User: The target is a lipoyl-binding domain-containing protein from Candidatus Acetothermia bacterium.

Target sequence: MSEENDKYLHLPDLGEVDEVTIVEWLKGEGESFAVGDDLVEVETEKTTFIVDAPAAGRIERILRRAGEKACTGDRLAELTSQL

Starting antibody Fv, numbered sequentially along each chain: VH: EVQLQESGPSLVKPSQTLSLTCSVTGDSVSRHSWSWIRKFPGNKLEYMGYIRSSGSTDYHPSLKSRISITRDTSKNQYYLQLNSVTTEDTATYYCARRLYSYWGQGTSVTVSS VL: DIVLTQSPATLSVTPGDSVSLSCRASQSIAPFLHWYQQKSHESPRLLIKYASTLVSGIPSRFSGSGSGTDFTLSINSVETEDFGMYFCQQALSAPVTFGGGTKLEIK

A model of the two together, with the target as the first chain:
Amino acid sequence: MSEENDKYLHLPDLGEVDEVTIVEWLKGEGESFAVGDDLVEVETEKTTFIVDAPAAGRIERILRRAGEKACTGDRLAELTSQL
Amino acid sequence: EVQLQESGPSLVKPSQTLSLTCSVTGDSVSRHSWSWIRKFPGNKLEYMGYIRSSGSTDYHPSLKSRISITRDTSKNQYYLQLNSVTTEDTATYYCARRLYSYWGQGTSVTVSS
Amino acid sequence: DIVLTQSPATLSVTPGDSVSLSCRASQSIAPFLHWYQQKSHESPRLLIKYASTLVSGIPSRFSGSGSGTDFTLSINSVETEDFGMYFCQQALSAPVTFGGGTKLEIK
Repeated sequence: MSEENDKYLHLPDLGEVDEVTIVEWLKGEGESFAVGDDLVEVETEKTTFIVDAPAAGRIERILRRAGEKACTGDRLAELTSQL
Repeated sequence: EVQLQESGPSLVKPSQTLSLTCSVTGDSVSRHSWSWIRKFPGNKLEYMGYIRSSGSTDYHPSLKSRISITRDTSKNQYYLQLNSVTTEDTATYYCARRLYSYWGQGTSVTVSS
Repeated sequence: DIVLTQSPATLSVTPGDSVSLSCRASQSIAPFLHWYQQKSHESPRLLIKYASTLVSGIPSRFSGSGSGTDFTLSINSVETEDFGMYFCQQALSAPVTFGGGTKLEIK
């Protein structure tokens, strides 16, 4: 288990997408989430995606807010693991 | 309104591959994670695995050697393949959005010779 | 794997009774516990998430409580549509697991 993946939510590789725009956070700072919970909706020029929780945890700090852009692998939020 | 519908054979012989389809309407398969869950005789539920919006998968460790979950975004469907089935795989199989919301009706599968 | 033990296995009641269903976890999981209802010939329906948060559209007679390893689903004044199976589910860590269920049946 990587410490980087334990501490941060990253934008996953979505295929032929260079850049996304953050649409909406579905969990706020200080909010807990379970495995598989929806965390943030992002959009490309053609469609939207939901980034889900890989493990239970809590949002410490949002690093890319609604309206901001992100690329594959960018840190979207700082997390606290609940394991 | 999101709806999920399982389809596939109701009877599979031991050692064969069980193949099920989940058809999704009212939402895009590419937007969310999608899971397969089964309910055994005696009402025991088992999470089997899921496919994320990224396309990556996560499987229950006990099934990892014989399970495959895939999707076809053009048909708005995702699939379960379970290899080398035995009578212990007899169950009702459900598809669901994420791990716990919007479940399908379930499809009953019997593994018997 | 985290084991969830539900008790009792069967609970027979008359409509109007108030009941409590127990779910015990093999390790601390609070608040990452969810409750489902499954009626005959239906798919499971989420009732309570995060141990105590009532899902939108679920009647207020359902409530959840508990911490650590011990969780309770309460139904105040059971109605005839409430009979069926009730399952708890932990979502702290993969693989996610379910309890064995409690059957709520008419006396």

Reply: All structures and binding outcomes here come from computed models of the complex, not from measurements.

User: Is my colleague right that heavy-chain R31→T/S33→G/Y100→W binds more poorly than the starting design?

Reply: Yes, it is predicted to, so the start remains the incumbent. Neither design settles into a reliable pose, so contacts cannot explain why.

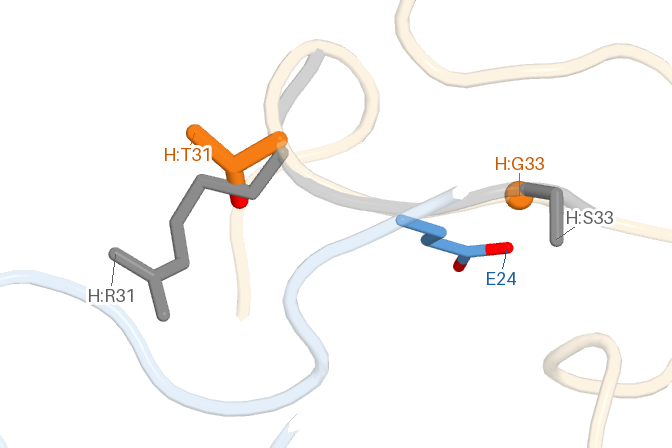
Heavy-chain R31→T/S33→G near target E24, with the old binder laid onto the new pose, old side chains gray, new ones orange and target residues blue. Dashes in these pictures mark polar contacts in a single prediction; the discussion ignores those that don't recur across predictions.

User: Gain, loss or no change from light-chain A94→L?

Reply: A predicted gain, and this mutant becomes the incumbent. The model now places the antibody with confidence, its leucine resting against target V35. The longer nonpolar side chain probably covers that loop valine better than alanine can.

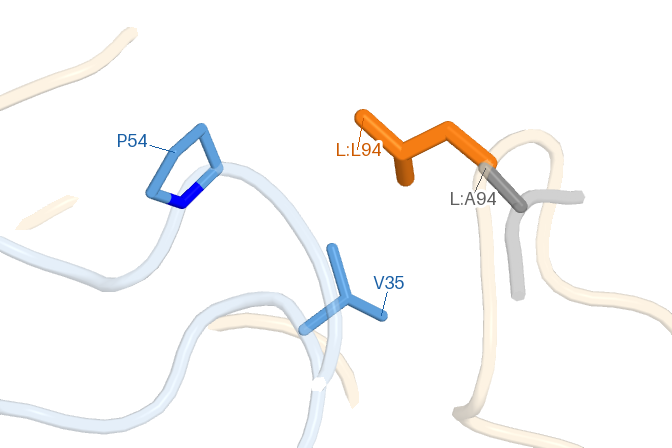
Light-chain A94→L with target V35 and P54.

User: With heavy-chain R52→F/S53→V/R98→S, is binding tightened or loosened?

Reply: Greatly tightened in the model, and all three swaps carry forward. Heavy-chain R52 only grazes target D52, whereas F52 lies against target P54. Heavy-chain position 53 trades a hydrogen bond to the target's I50 backbone for packing against its L14 and F49. Position 98 gives up a salt bridge with target D38 for a hydrogen bond to the target's G36 backbone.

Heavy-chain R31 and H32 also gain contacts with target T48 and I50, while some packing elsewhere disappears. Better matching of nonpolar surfaces may explain the gain, but no swap is isolated.

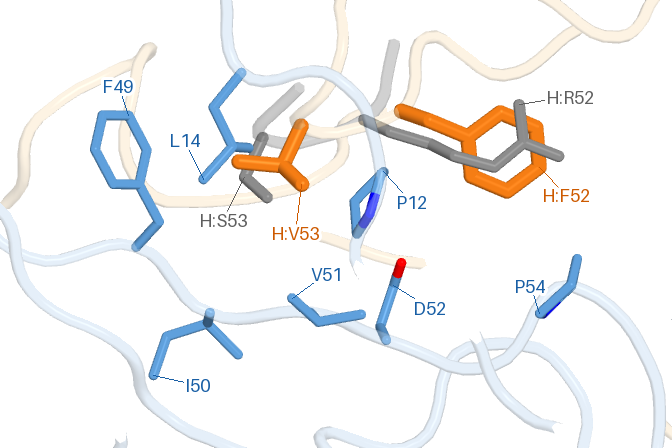
Heavy-chain R52→F/S53→V with target L14, F49, I50, D52 and P54.

User: My colleague expects heavy-chain H32→I/S54→N with light-chain L92→F to weaken binding. Do you agree?

Reply: Yes, predicted binding is much weaker. Heavy-chain N54 and light-chain F92 add packing against target P12 and L83, respectively. However, heavy-chain I32 scarcely reaches target I50, where histidine sits snugly, and heavy-chain R31 loses its hydrogen bond to the target's T48 backbone. Holding that strand may matter more than the additions.

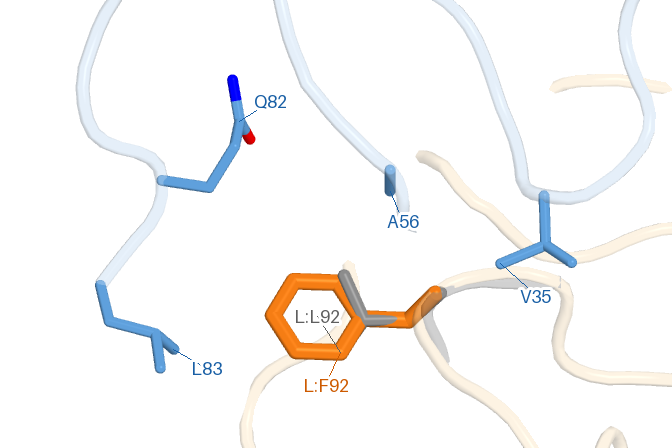
Light-chain L92→F with target V35, A56, Q82 and L83.

User: Is heavy-chain S30→D with light-chain L92→F a gain, a loss or neither?

Reply: A predicted loss, which the contacts do not explain. Heavy-chain position 30 only brushes target F49 either way, while light-chain F92 keeps the backbone hydrogen bond with target A56 and adds packing against target L83.

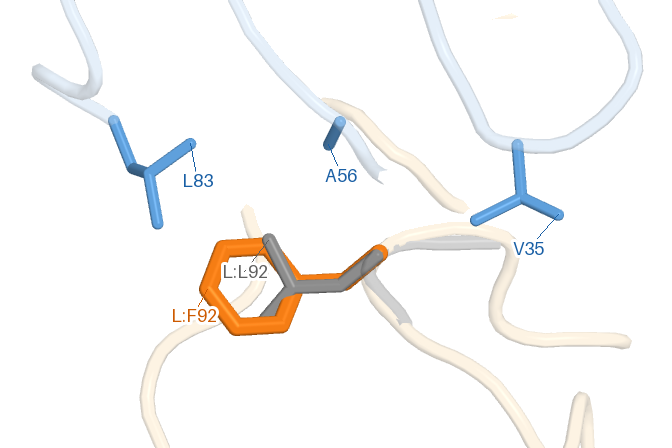
Light-chain L92→F with target V35, A56 and L83.

User: Does heavy-chain R31→N with light-chain H34→F tighten or loosen binding?

Reply: It loosens modelled binding sharply. Heavy-chain N31 still holds the target's T48 and I50 backbones, but exchanges arginine's salt bridge to target E41 and hydrogen bond to the T48 side chain for a bond to target T47. Light-chain F34 fits closer to target A34 than histidine does. The lost charge pair is a plausible cause, though either swap could contribute.

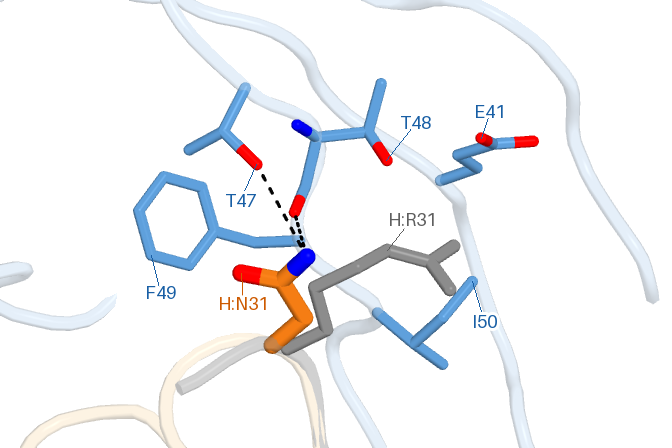
Heavy-chain R31→N with target E41, T47, T48 and I50.

User: Does light-chain L94→R bind worse than the incumbent, as my colleague thinks?

Reply: Yes, far worse by prediction. Arginine still lies against target V35 and adds a hydrogen bond to the target's P54 backbone, but light-chain L92 loses its backbone bond with target A56. A long, charged side chain may fit this nonpolar spot poorly and displace its own loop.

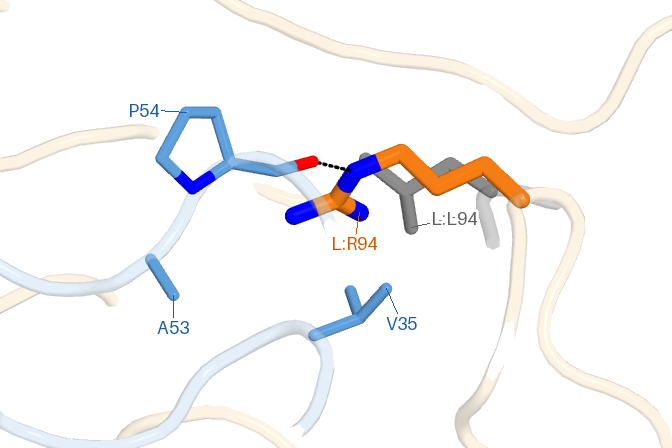
Light-chain L94→R with target V35, A53 and P54.

User: Gain, loss or no change from heavy-chain Y50→V/S54→N/S98→T?

Reply: A large predicted loss. Heavy-chain Y50 both presses against and hydrogen-bonds to target D52, whereas valine makes no lasting contact. Heavy-chain T98 bonds to that aspartate instead of the target's G36 backbone, and heavy-chain N54 meets target P12. Heavy-chain L99 and Y100 also lose contacts with target V35 and D37, so the new interactions apparently cannot make up the deficit.

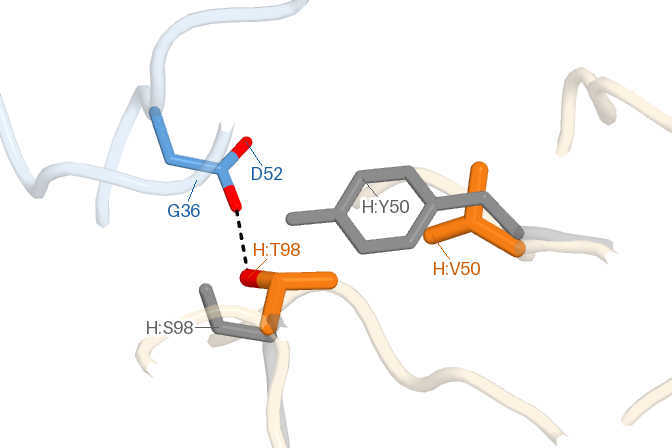
Heavy-chain Y50→V/S98→T with target G36 and D52.

User: With heavy-chain V53→S and light-chain L94→T, is binding tighter or looser?

Reply: Much looser in the prediction, with no dependable pose. Both swaps put small polar residues where the incumbent covers nonpolar ones: target L14 and F49 on the heavy-chain side, and target V35 on the light-chain side. Lost hydrophobic burial is a likely reason.

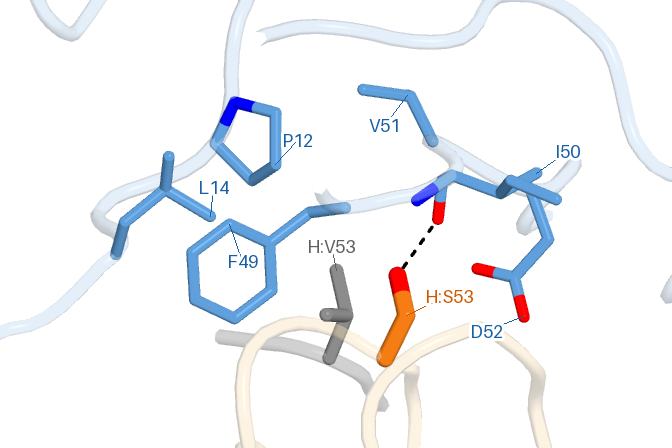
Heavy-chain V53→S with target L14, F49 and I50.

User: My colleague suspects light-chain A91→V/S93→W/L94→Q binds more weakly. Is that so?

Reply: Yes, computed binding falls steeply, and the placement becomes uncertain. All three original residues meet target V35: A91 through a backbone hydrogen bond, S93 glancingly and L94 by packing. Added bulk and polarity may spoil that fit.

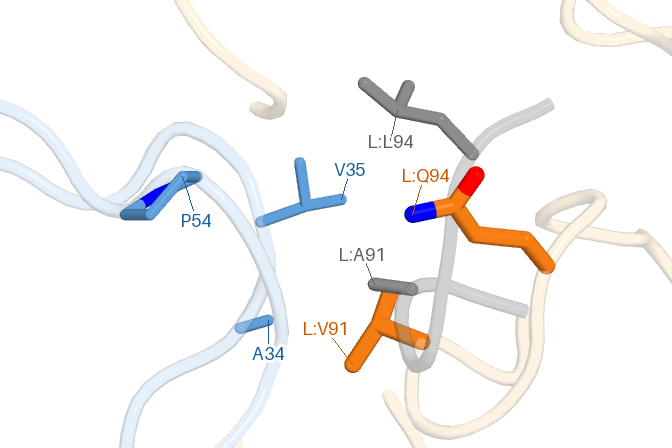
Light-chain A91→V/L94→Q with target A34, V35 and P54.

User: Does heavy-chain F52→R/V53→I/S98→I bring a gain, a loss or no change?

Reply: A large computed loss. Heavy-chain R52 abandons target P54, and heavy-chain I98 replaces a hydrogen bond to target G36 with packing. Heavy-chain I53 keeps target L14 but meets P12 and V51 instead of F49. Heavy-chain Y50 also lets go of target D52, suggesting that extra nonpolar bulk cannot replace these specific contacts.

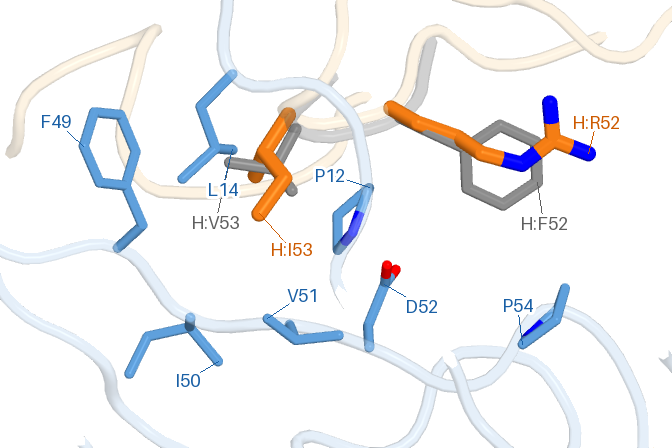
Heavy-chain F52→R/V53→I with target P12, L14, F49, V51 and P54.

User: Is binding tightened or loosened by heavy-chain F52→G with light-chain Y50→W/L94→P?

Reply: Greatly loosened in the model, which finds no convincing pose. Glycine removes the ring that covers target P54, tryptophan lacks the hydroxyl suited to bonding target K27 and D37, and proline replaces the leucine on target V35. Any of these could be responsible.

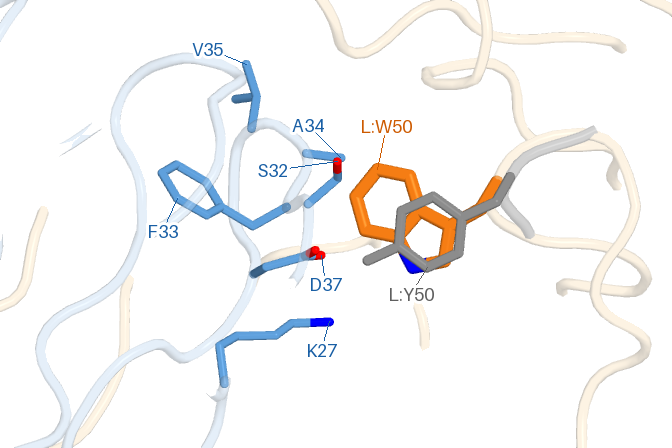
Light-chain Y50→W near target K27 and D37, with the mutant laid onto the earlier design's pose.

User: Is heavy-chain S33→K/S54→H with light-chain A91→V a poorer binder, as my colleague believes?

Reply: Yes, it is predicted to be much poorer, and its pose is unresolved. In the incumbent, heavy-chain S33 hydrogen-bonds to target D52, heavy-chain S54 skims target P12 and D13, and light-chain A91 pairs backbones with target V35. Lysine could complement the aspartate, but three larger residues may simply not fit.

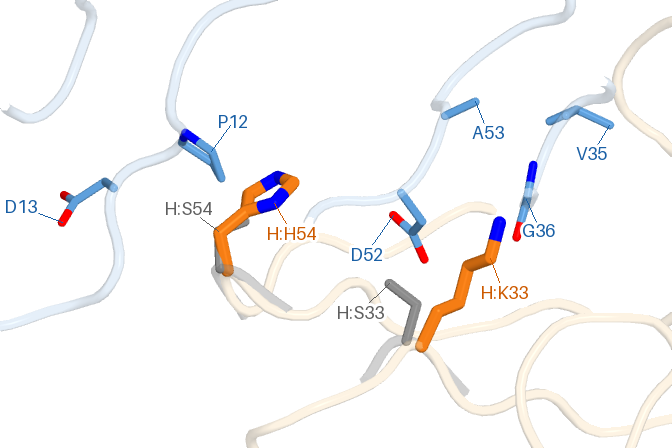
Heavy-chain S33→K/S54→H with target P12, D13 and D52.

User: Gain, loss or no change from light-chain F32→Q/L92→W?

Reply: A large modelled loss. Light-chain F32 spans target S32, F33, A34 and A56. Glutamine packs against only the last two, though it bonds to the target's F33 backbone. Light-chain W92 adds packing against target A56 and Q82, while heavy-chain R31 loses its packing against target T48. Losing the ring's broad coverage may be costly, but the tryptophan could share the blame.

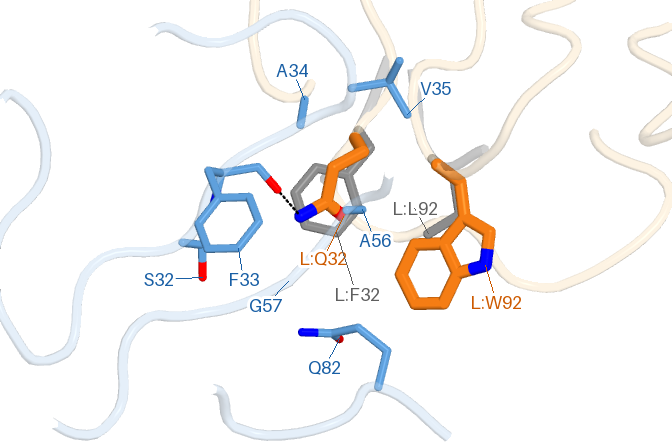
Light-chain F32→Q/L92→W with target S32, F33, A34, A56 and Q82.

User: With heavy-chain R31→E, is binding tightened or loosened?

Reply: Loosened, according to the prediction. Glutamate keeps contacts with target T48 and I50 but loses the salt bridge to target E41 and the bond to the T48 backbone. Heavy-chain V53 also slips off target L14. Together with the asparagine mutant, this suggests that a positive charge belongs opposite target E41.

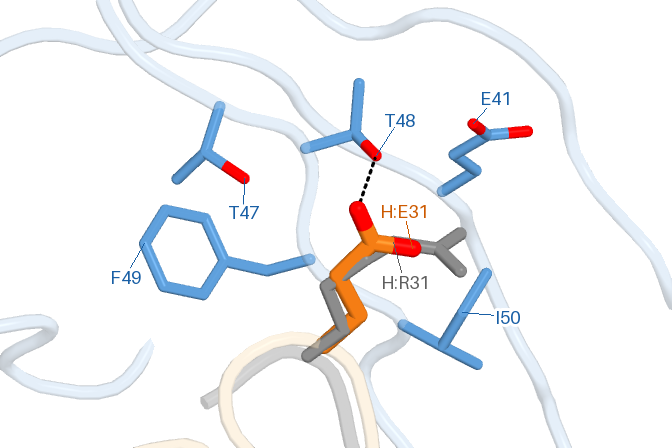
Heavy-chain R31→E with target E41, T48 and I50.

User: My colleague thinks light-chain A30→D/P31→E binds more poorly than the incumbent. Is that true?

Reply: No, it is predicted to bind more strongly and becomes the incumbent. Neither original residue steadily touches the target. Now light-chain E31 hydrogen-bonds to target S32, light-chain D30 grazes target L83, and light-chain K49 gains a salt bridge with target D37. The pair seems to extend the interface without disturbing existing contacts.

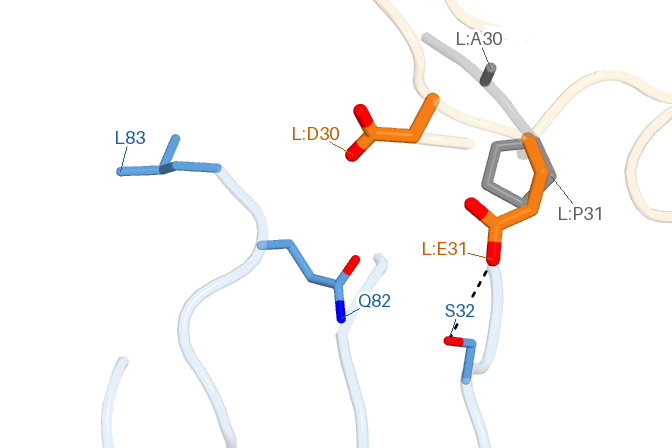
Light-chain A30→D/P31→E with target S32, Q82 and L83.

User: Is heavy-chain Y50→R a gain, a loss or no change?

Reply: A predicted loss. Arginine forms a salt bridge with target D52 and bonds to the target's A53 backbone, but lacks tyrosine's packing. Heavy-chain V53 loses target F49, and light-chain K49 and L92 lose their bonds to target D37 and A56. The new charge pair apparently comes at the expense of the wider fit.

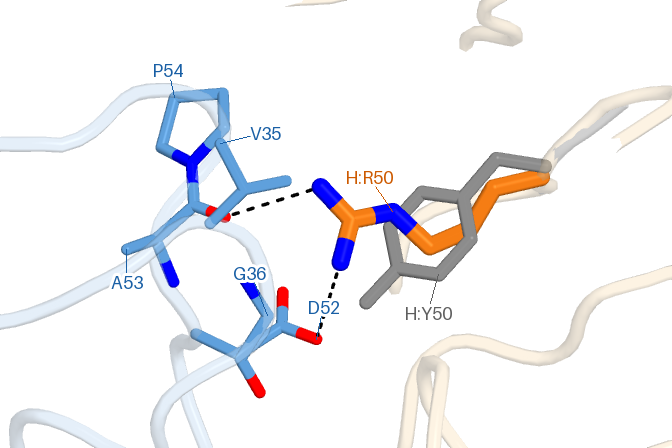
Heavy-chain Y50→R with target D52 and A53.

User: Which design is best overall, and what does this target want?

Reply: The best combines heavy-chain R52→F/S53→V/R98→S with light-chain A30→D/P31→E/A94→L, and its predicted binding far exceeds that of the start.

Final sequence: VH: EVQLQESGPSLVKPSQTLSLTCSVTGDSVSRHSWSWIRKFPGNKLEYMGYIFVSGSTDYHPSLKSRISITRDTSKNQYYLQLNSVTTEDTATYYCARSLYSYWGQGTSVTVSS VL: DIVLTQSPATLSVTPGDSVSLSCRASQSIDEFLHWYQQKSHESPRLLIKYASTLVSGIPSRFSGSGSGTDFTLSINSVETEDFGMYFCQQALSLPVTFGGGTKLEIK

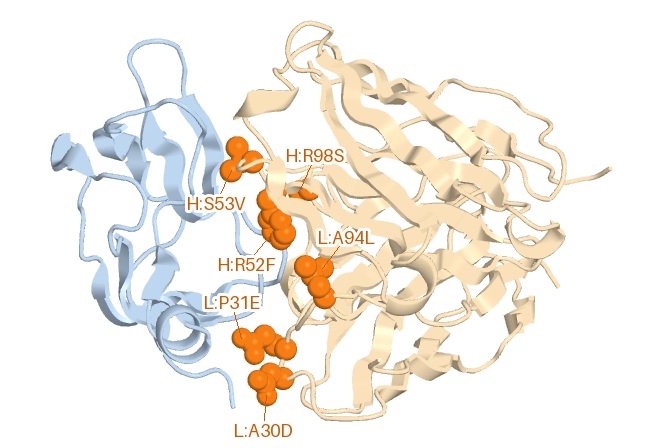
The whole final complex, with the target pale blue, the binder pale orange and side chains that differ from the start as orange spheres.

The predictions favor nonpolar side chains at light-chain L94 against target V35 and heavy-chain V53 against target L14 and F49. They favor aromatic rings at heavy-chain F52 on target P54 and light-chain F32 across target S32 to A34.

Among polar contacts, they favor positive heavy-chain R31 by target E41, heavy-chain Y50 and small S33 at target D52, and small heavy-chain S98 at target G36. Light-chain K49 and Y50 serve target D37, and light-chain E31 accepts a hydrogen bond from target S32.

They disfavor charge or polarity at light-chain position 94, charge reversal at heavy-chain position 31, replacing the contacting rings, and enlarging light-chain positions 91 and 92. Only heavy-chain positions 31 and 50 and light-chain position 94 have single-swap evidence, so the other preferences are more tentative.